# Antibody mutations at the surface of a BON domain-containing protein

The target is a BON domain-containing protein from the Terrabacteria group.

Target sequence: MNTRPSQQPPGHYELRIEGHLSEHWSTWFDGLTLTHADDGTTILRGPVTDQAQLHGLIARIRDLGATLLSVNVSDADS

Starting antibody Fv, numbered sequentially along each chain: VH: QITLKESGPTLVKPTQTLTLTCTVSGFSLDDIVVHWIRQPPGKALEWLGVIRPVLGNAYNAAFMSRLTITKDNSKNQVVLTMNNMDPVDTATYYCARIGTYNYDGYYWGQGTLVTVSS VL: DIQMTQSPSSLSASVGDRVTITCKASQDIIFDLAWYQQKPGKAPKLLIYDASNRATGVPDRFSGSGYGTDFTFTISSLQPEDIATYFCQQFIRNPNTFGQGTKLEIK

Structure prediction before any mutation:
Amino acid sequence: MNTRPSQQPPGHYELRIEGHLSEHWSTWFDGLTLTHADDGTTILRGPVTDQAQLHGLIARIRDLGATLLSVNVSDADS
Amino acid sequence: QITLKESGPTLVKPTQTLTLTCTVSGFSLDDIVVHWIRQPPGKALEWLGVIRPVLGNAYNAAFMSRLTITKDNSKNQVVLTMNNMDPVDTATYYCARIGTYNYDGYYWGQGTLVTVSS
Amino acid sequence: DIQMTQSPSSLSASVGDRVTITCKASQDIIFDLAWYQQKPGKAPKLLIYDASNRATGVPDRFSGSGYGTDFTFTISSLQPEDIATYFCQQFIRNPNTFGQGTKLEIK
């Protein structure tokens, strides 16, 4: 909830969802990298270039019925 | 083209188990996510749970101790089972799906009113 | 759970009036918010998705705006057929949660 303007595309995004989603779903999510966390969540990372892409990614998450735990703009992979 | 229709009893006595069926036309259950949502008379909608082909089922914590959602692929039906019904569970029950590929909100069945009374 | 707080709970307005309804989320939901119209005995009808997009076939007098936690729904010029209850919904997290609704009447 903290930084409204910094969460608008373009940028490098991290989308965390509840549950395990295997890596070959990456194509379904515009080539974002999928990483499984130890807590049973899946993190989708990658560049998001415009609002239409962001809306599409959120809609794909909803289409799976998934819980979106967080959305962050990441500055780097560190 | 994709339709959902709820069916089941309209009257249930307290402590009984409610079983509702959502019949899906136009899509395979392996390709869609189906939600159950209810609306008590004059009150806000309440999300109950979801059956998902990839991620498995999820339930609202308020109901999960007595709520089960299953599917029968041979009949293309999703089944809601809710144990230990109480008069406060009186509501219109809906099955719903998210719009495919357009993502424009829920597509709802007609709903079925279930009354729980002695 | 994300709570959706909607105001006002009821509203009476004249034909031609501009009507504004607000919805506040207890947590950041970015733009993942829908507005529905519900008439008695009917399933909800989607009007606005993703905070600001009109669903297919919805008249342009209906609009929505907002981002984050604060959202607004507007009917620019109220028509007699707009008598209904209106409510918001967040789609970002399970359980999906709904506003309590605003009952709109024509005076």

All structures and binding outcomes here are computational estimates, and none has been measured.

## VH CDR-H3 beside target D63

The first design changes T to S at position 100 of VH, which is predicted to be beneficial. Threonine has no lasting contact with the target, whereas serine grazes target D63. Losing a methyl group may ease the loop's approach, though so faint a contact explains little. This design becomes the template, the best so far, on which further mutations are made.

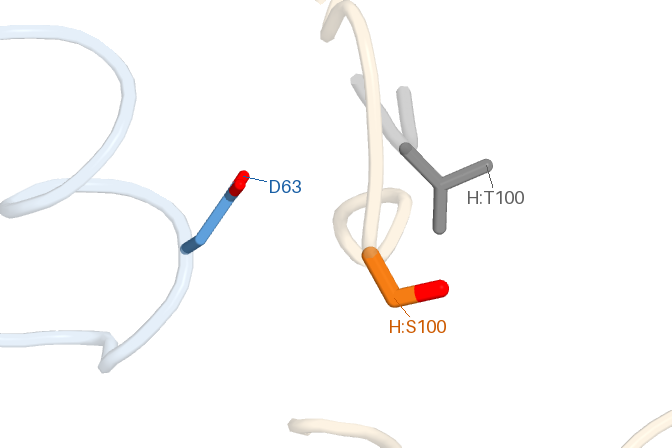
T to S at VH position 100 near target D63, with the old side chain gray, the new one orange and target residues blue. Only one of the repeated predictions is pictured each time, with dashes for its possible hydrogen bonds; the discussion ignores those that don't recur across predictions.

## VL CDR-L3 and CDR-L1

Changing R to L at position 93 of VL is predicted to be strongly deleterious. The arginine lies against target T67 and L69 and hydrogen-bonds to the latter's backbone, which a leucine side chain cannot do. The mutant cannot be placed reliably on the target, so the cause is uncertain.

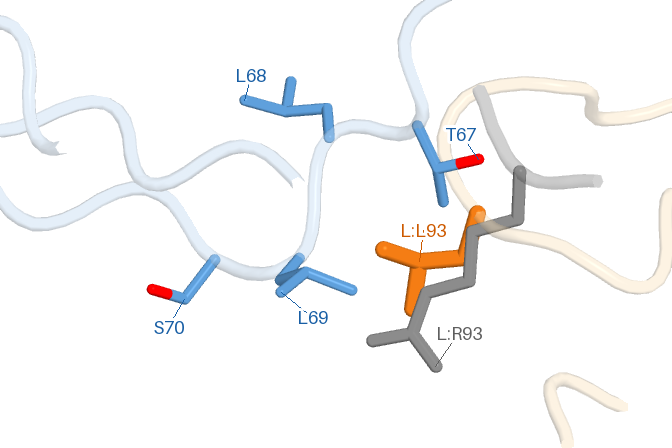
R to L at VL position 93, with target T67, L68, L69 and S70.

Next comes D to Q at position 32 of VL, with a deleterious prediction. The aspartate touches target I58 and forms a salt bridge with target R62. No dependable model of the mutant complex emerges, but losing the negative charge is a plausible cost. The template stays.

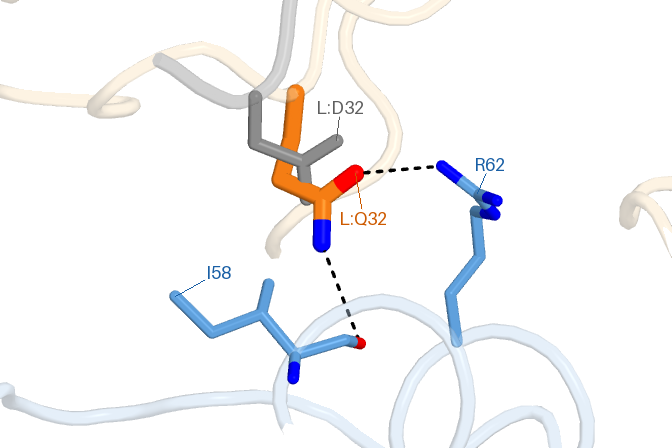
D to Q at VL position 32, with target I58 and R62.

## VH CDR-H3 along the target helix

Mutating Y to P at position 103 of VH is predicted to be neutral. In this template the tyrosine only brushes target D63, and proline makes no persistent contact. Elsewhere, VH R52 gains a salt bridge with target E18 and VH S100 a backbone hydrogen bond to target D63, without a net advantage. Tyrosine is retained.

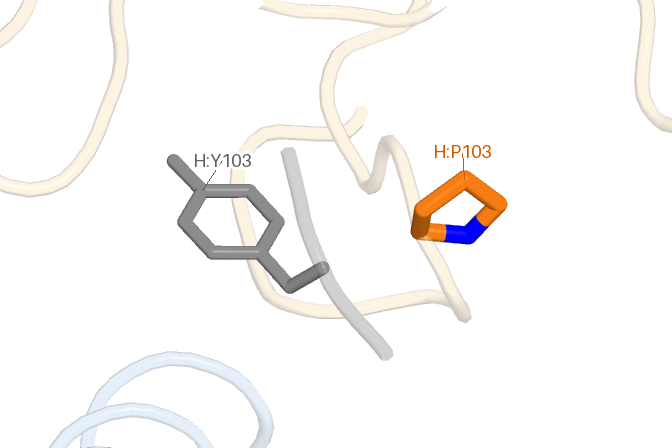
Y to P at VH position 103, with the old binder laid onto the new pose.

For I to F at position 98 of VH, the prediction is beneficial. Isoleucine contacts target R62 and D63, while phenylalanine keeps only R62. VH Y106 now also rests against that arginine and hydrogen-bonds to it. Aromatic rings suit arginine's flat, charged end, which may outweigh the lost contacts of VH V54 and L55 with target L64, and of VL N94 with target T67. VH F98 joins the template.

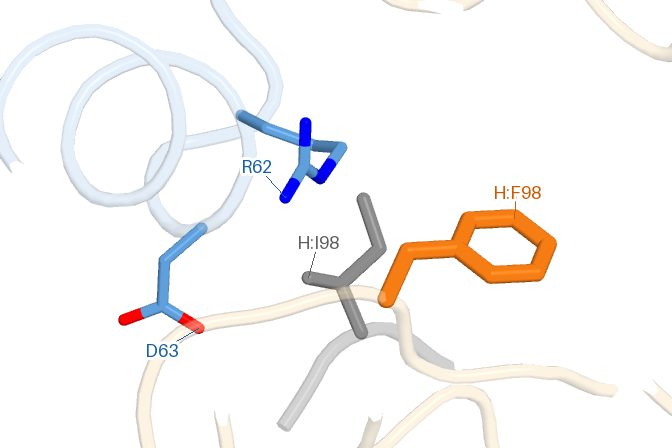
I to F at VH position 98, with target R62 and D63.

## Around the target loop from G65 to L68

Two mutations come together, V to I at position 54 of VH and N to V at position 94 of VL, and the pair is predicted to be beneficial. VH I54 keeps the contact with target W25, offering it a larger nonpolar side chain. VL V94 gives up a hydrogen bond to target G65 but retains the backbone bond to target T67, and VH L55 gains contact with target G19. Neither mutation can be credited alone, and both enter the template.

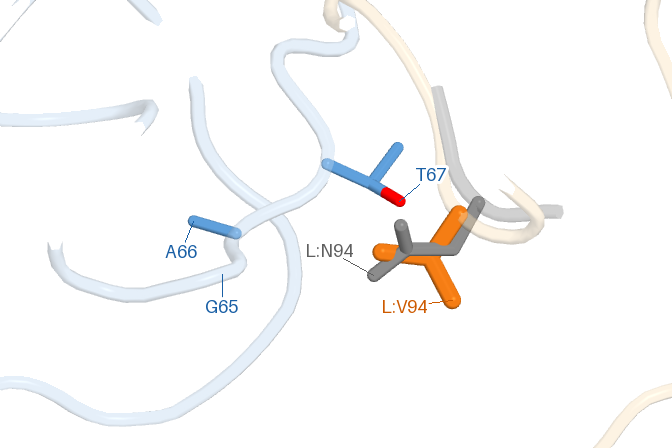
N to V at VL position 94, with target G65, A66 and T67.

In VL, F to Y at position 91 with R to N at position 93 is predicted to be strongly deleterious. The original residues lean on target R62 and T67, respectively. With no trustworthy structure for the mutant, the added hydroxyl and the shorter, uncharged side chain both remain possible causes.

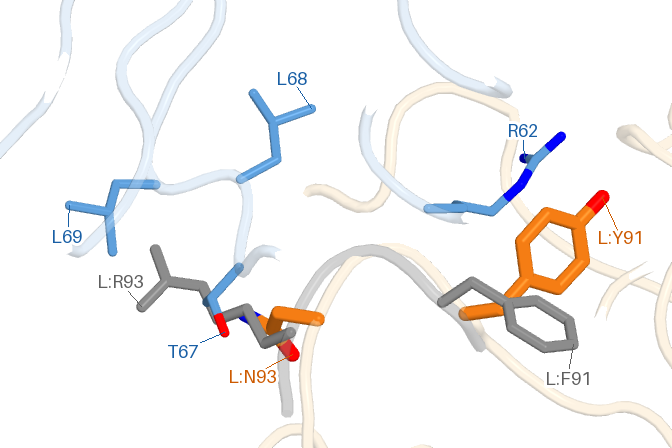
F to Y at VL position 91 and R to N at VL position 93, with target R62, T67, L68 and L69.

## The target helix from H55 to L64

A change of I to K at position 30 of VL has a strongly deleterious predicted effect. Isoleucine makes a hydrophobic contact with target I58. The lysine's placement is uncertain, but a charge probably suits this nonpolar spot poorly.

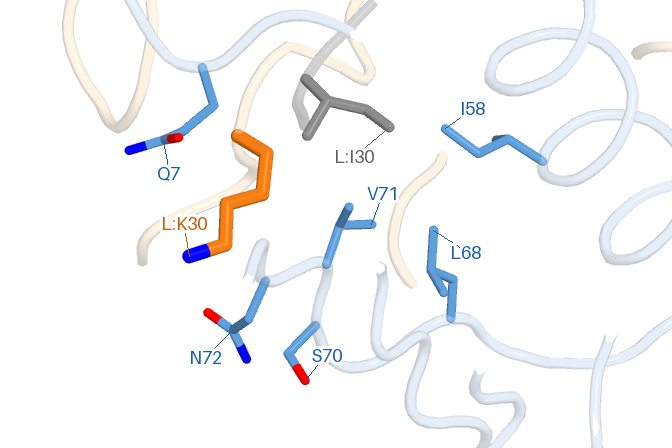
I to K at VL position 30, with target residues including Q7, I58 and L68.

Combining V to I at position 33 and F to Y at position 98, both in VH, is predicted to be highly deleterious. VH I33 still meets target L64, but VH Y98 leaves target R62 and only skims D63. VH Y103 also loses target G56 and A59, and VH L55 loses target G19. Extra bulk at either position may disturb the fit.

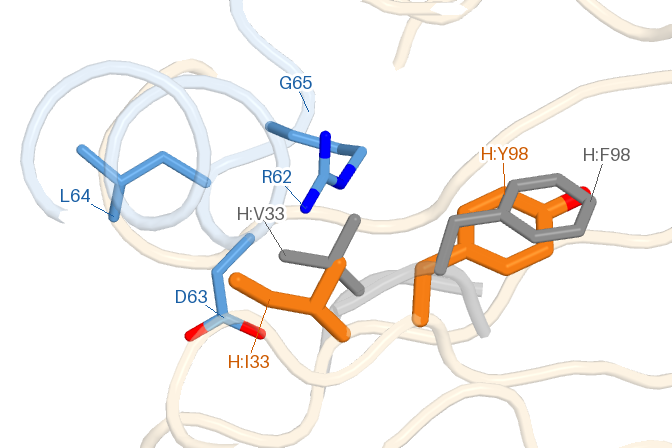
V to I at VH position 33 and F to Y at VH position 98, with target R62, D63, L64 and G65.

The next design pairs L to N at position 55 of VH with D to N at position 50 of VL, and is predicted to be strongly deleterious. VH N55 trades packing against target G19 and A66 for a hydrogen bond to the backbone of target E18. VL N50 loses target H55 and holds target R62 by a hydrogen bond instead of a salt bridge. Contacts with target I58 and A59 also disappear, and new packing by VH P53 and I54 apparently cannot compensate.

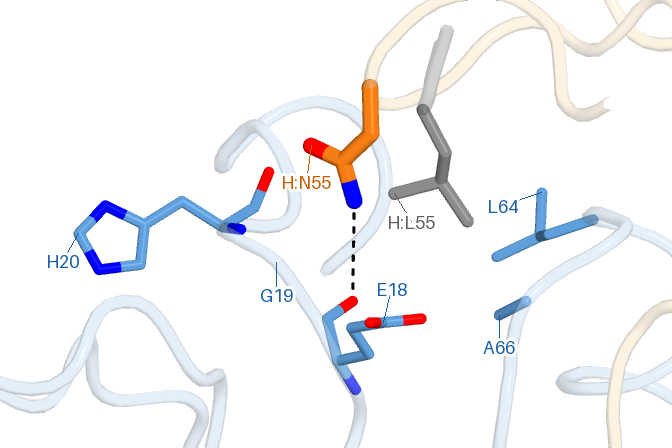
L to N at VH position 55, with target E18, G19, H20, L64 and A66.

On its own, D to L at position 50 of VL is predicted to be strongly deleterious. Aspartate hydrogen-bonds to target H55 and pairs with the charge of target R62. Leucine can do neither, a likely explanation, although the mutant complex is not reliably modelled. The template is unchanged.

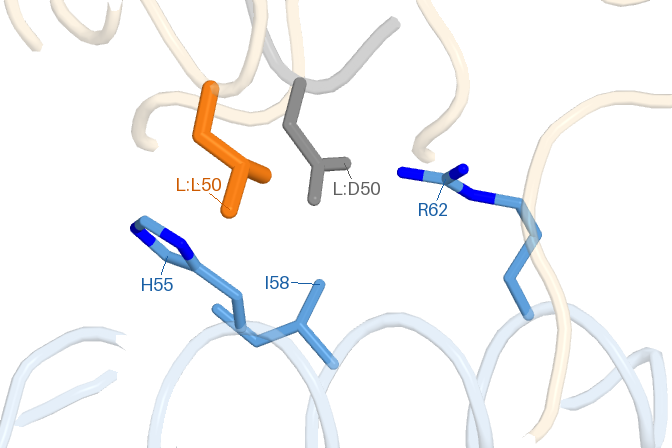
D to L at VL position 50, with target H55, I58 and R62.

## VL CDR-L3 against target T67 and L68

Tested alone, R to N at position 93 of VL is predicted to be strongly deleterious. Both residues touch target T67. VH Y101 loses target W28 while VH S100 gains a backbone hydrogen bond to target D63, shifts that hardly explain so large an effect. This mutation could account for the earlier result with VL Y91, leaving that tyrosine's own effect unknown.

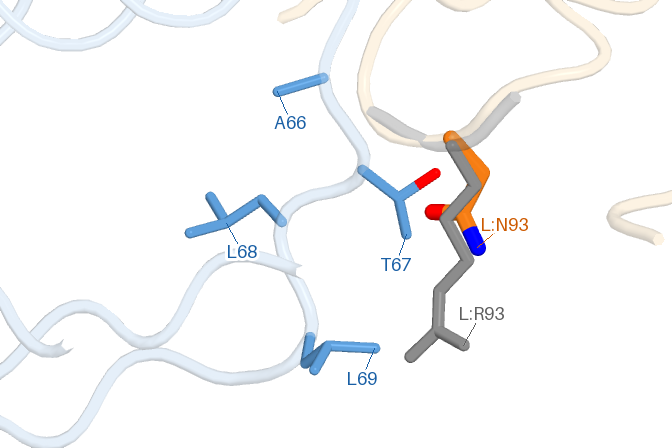
R to N at VL position 93, with target A66, T67, L68 and L69.

For H to Y at position 35 of VH plus I to Q at position 92 of VL, the prediction is highly deleterious. VH H35 just reaches target G65, while VL I92 nestles against target L68 and shares a backbone hydrogen bond with it. The mutant's arrangement is unresolved, so crowding by tyrosine and lost hydrophobic packing are both possible.

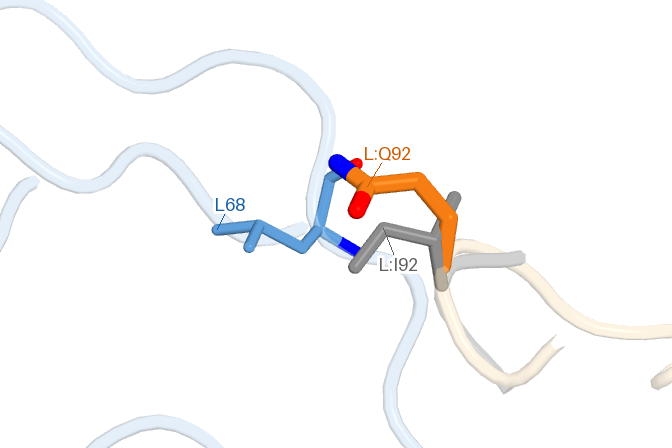
I to Q at VL position 92 beside target L68, with the variant laid onto the earlier design's pose.

Together, Y to P at position 103 of VH and V to N at position 94 of VL are predicted to be deleterious. VL N94 regains its hydrogen bond to target G65, but contacts with target G19 and W28 vanish elsewhere. In this template VH Y103 sits against target G56 and A59, which proline fails to engage. Proline may therefore cost more than it did earlier, though the pair does not isolate it. Neither mutation is kept.

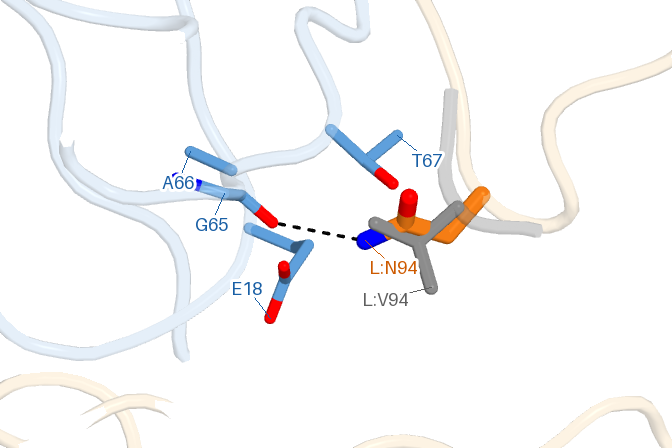
V to N at VL position 94, with target E18, G65, A66 and T67.

## VL side chains around target I58 and R62

Exchanging F to W at position 31 of VL is predicted to be strongly deleterious. Tryptophan keeps the contacts with target L54, H55 and I58 and adds a hydrogen bond to H55. However, VH R97 loses its salt bridge with target D63, VH F98 loses target R62 and VH L55 loses target G19. The larger ring may shift the whole binder, so a local gain can mislead.

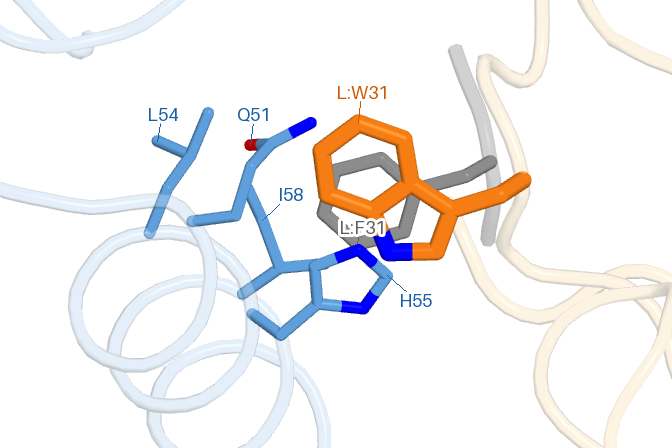
F to W at VL position 31, with target Q51, L54, H55 and I58.

With F to W at position 91 of VL, the predicted effect is strongly deleterious. Phenylalanine lies against target R62, where tryptophan may be too large, though there is no reliable mutant structure to confirm it.

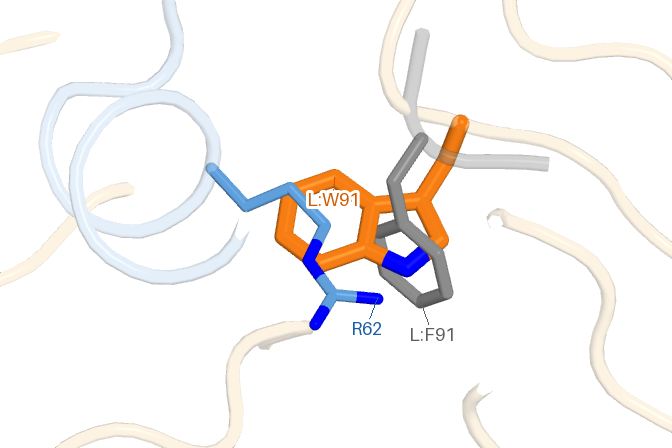
F to W at VL position 91, with target R62.

Mutating D to L at position 32 of VL is predicted to be deleterious. Leucine touches target I58 and R62 but cannot form the salt bridge, and VH R97, F98 and Y103 lose contacts with the helix. Taken with the glutamine result, this suggests that the position needs its charge.

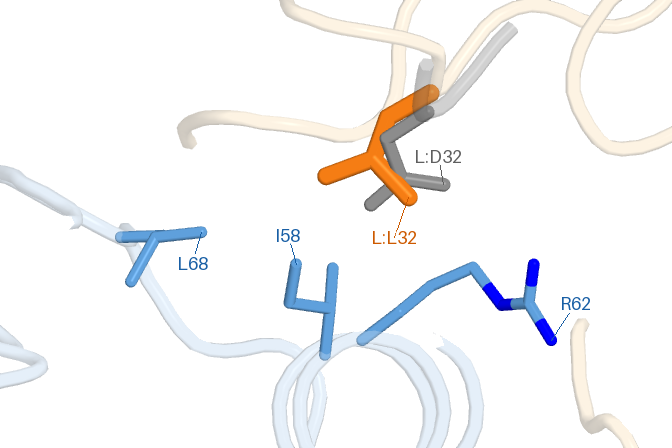
D to L at VL position 32, with target I58, R62 and L68.

## The whole interface

The best design carries VH I54, F98 and S100 and VL V94. It is predicted to bind far better than the start, with moderate confidence in the modelled interface.

Final sequence: VH: QITLKESGPTLVKPTQTLTLTCTVSGFSLDDIVVHWIRQPPGKALEWLGVIRPILGNAYNAAFMSRLTITKDNSKNQVVLTMNNMDPVDTATYYCARFGSYNYDGYYWGQGTLVTVSS VL: DIQMTQSPSSLSASVGDRVTITCKASQDIIFDLAWYQQKPGKAPKLLIYDASNRATGVPDRFSGSGYGTDFTFTISSLQPEDIATYFCQQFIRVPNTFGQGTKLEIK

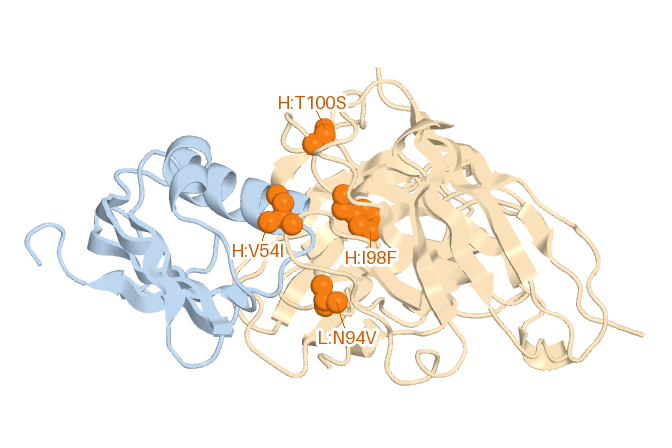
The final complex, with the target pale blue, the binder pale orange and side chains that differ from the start as orange spheres.

The predictions favor a binder that surrounds target R62 with negative charge from VL D32 and D50 and with aromatic rings from VL F91, VH F98 and VH Y106. Along the same helix, they favor nonpolar VL I30 and F31 against target I58, with VH R97 pairing with target D63. At the adjoining target loop, VL I92 and V94 supply backbone hydrogen bonds, and arginine is preferred to leucine or asparagine at VL position 93. Small serine suits VH position 100, while VH I54, beside target W25, and VL V94 are supported only as a pair.

The predictions disfavor removing either acidic charge beside target R62, placing lysine at VL position 30, or enlarging VL F31 or F91 to tryptophan.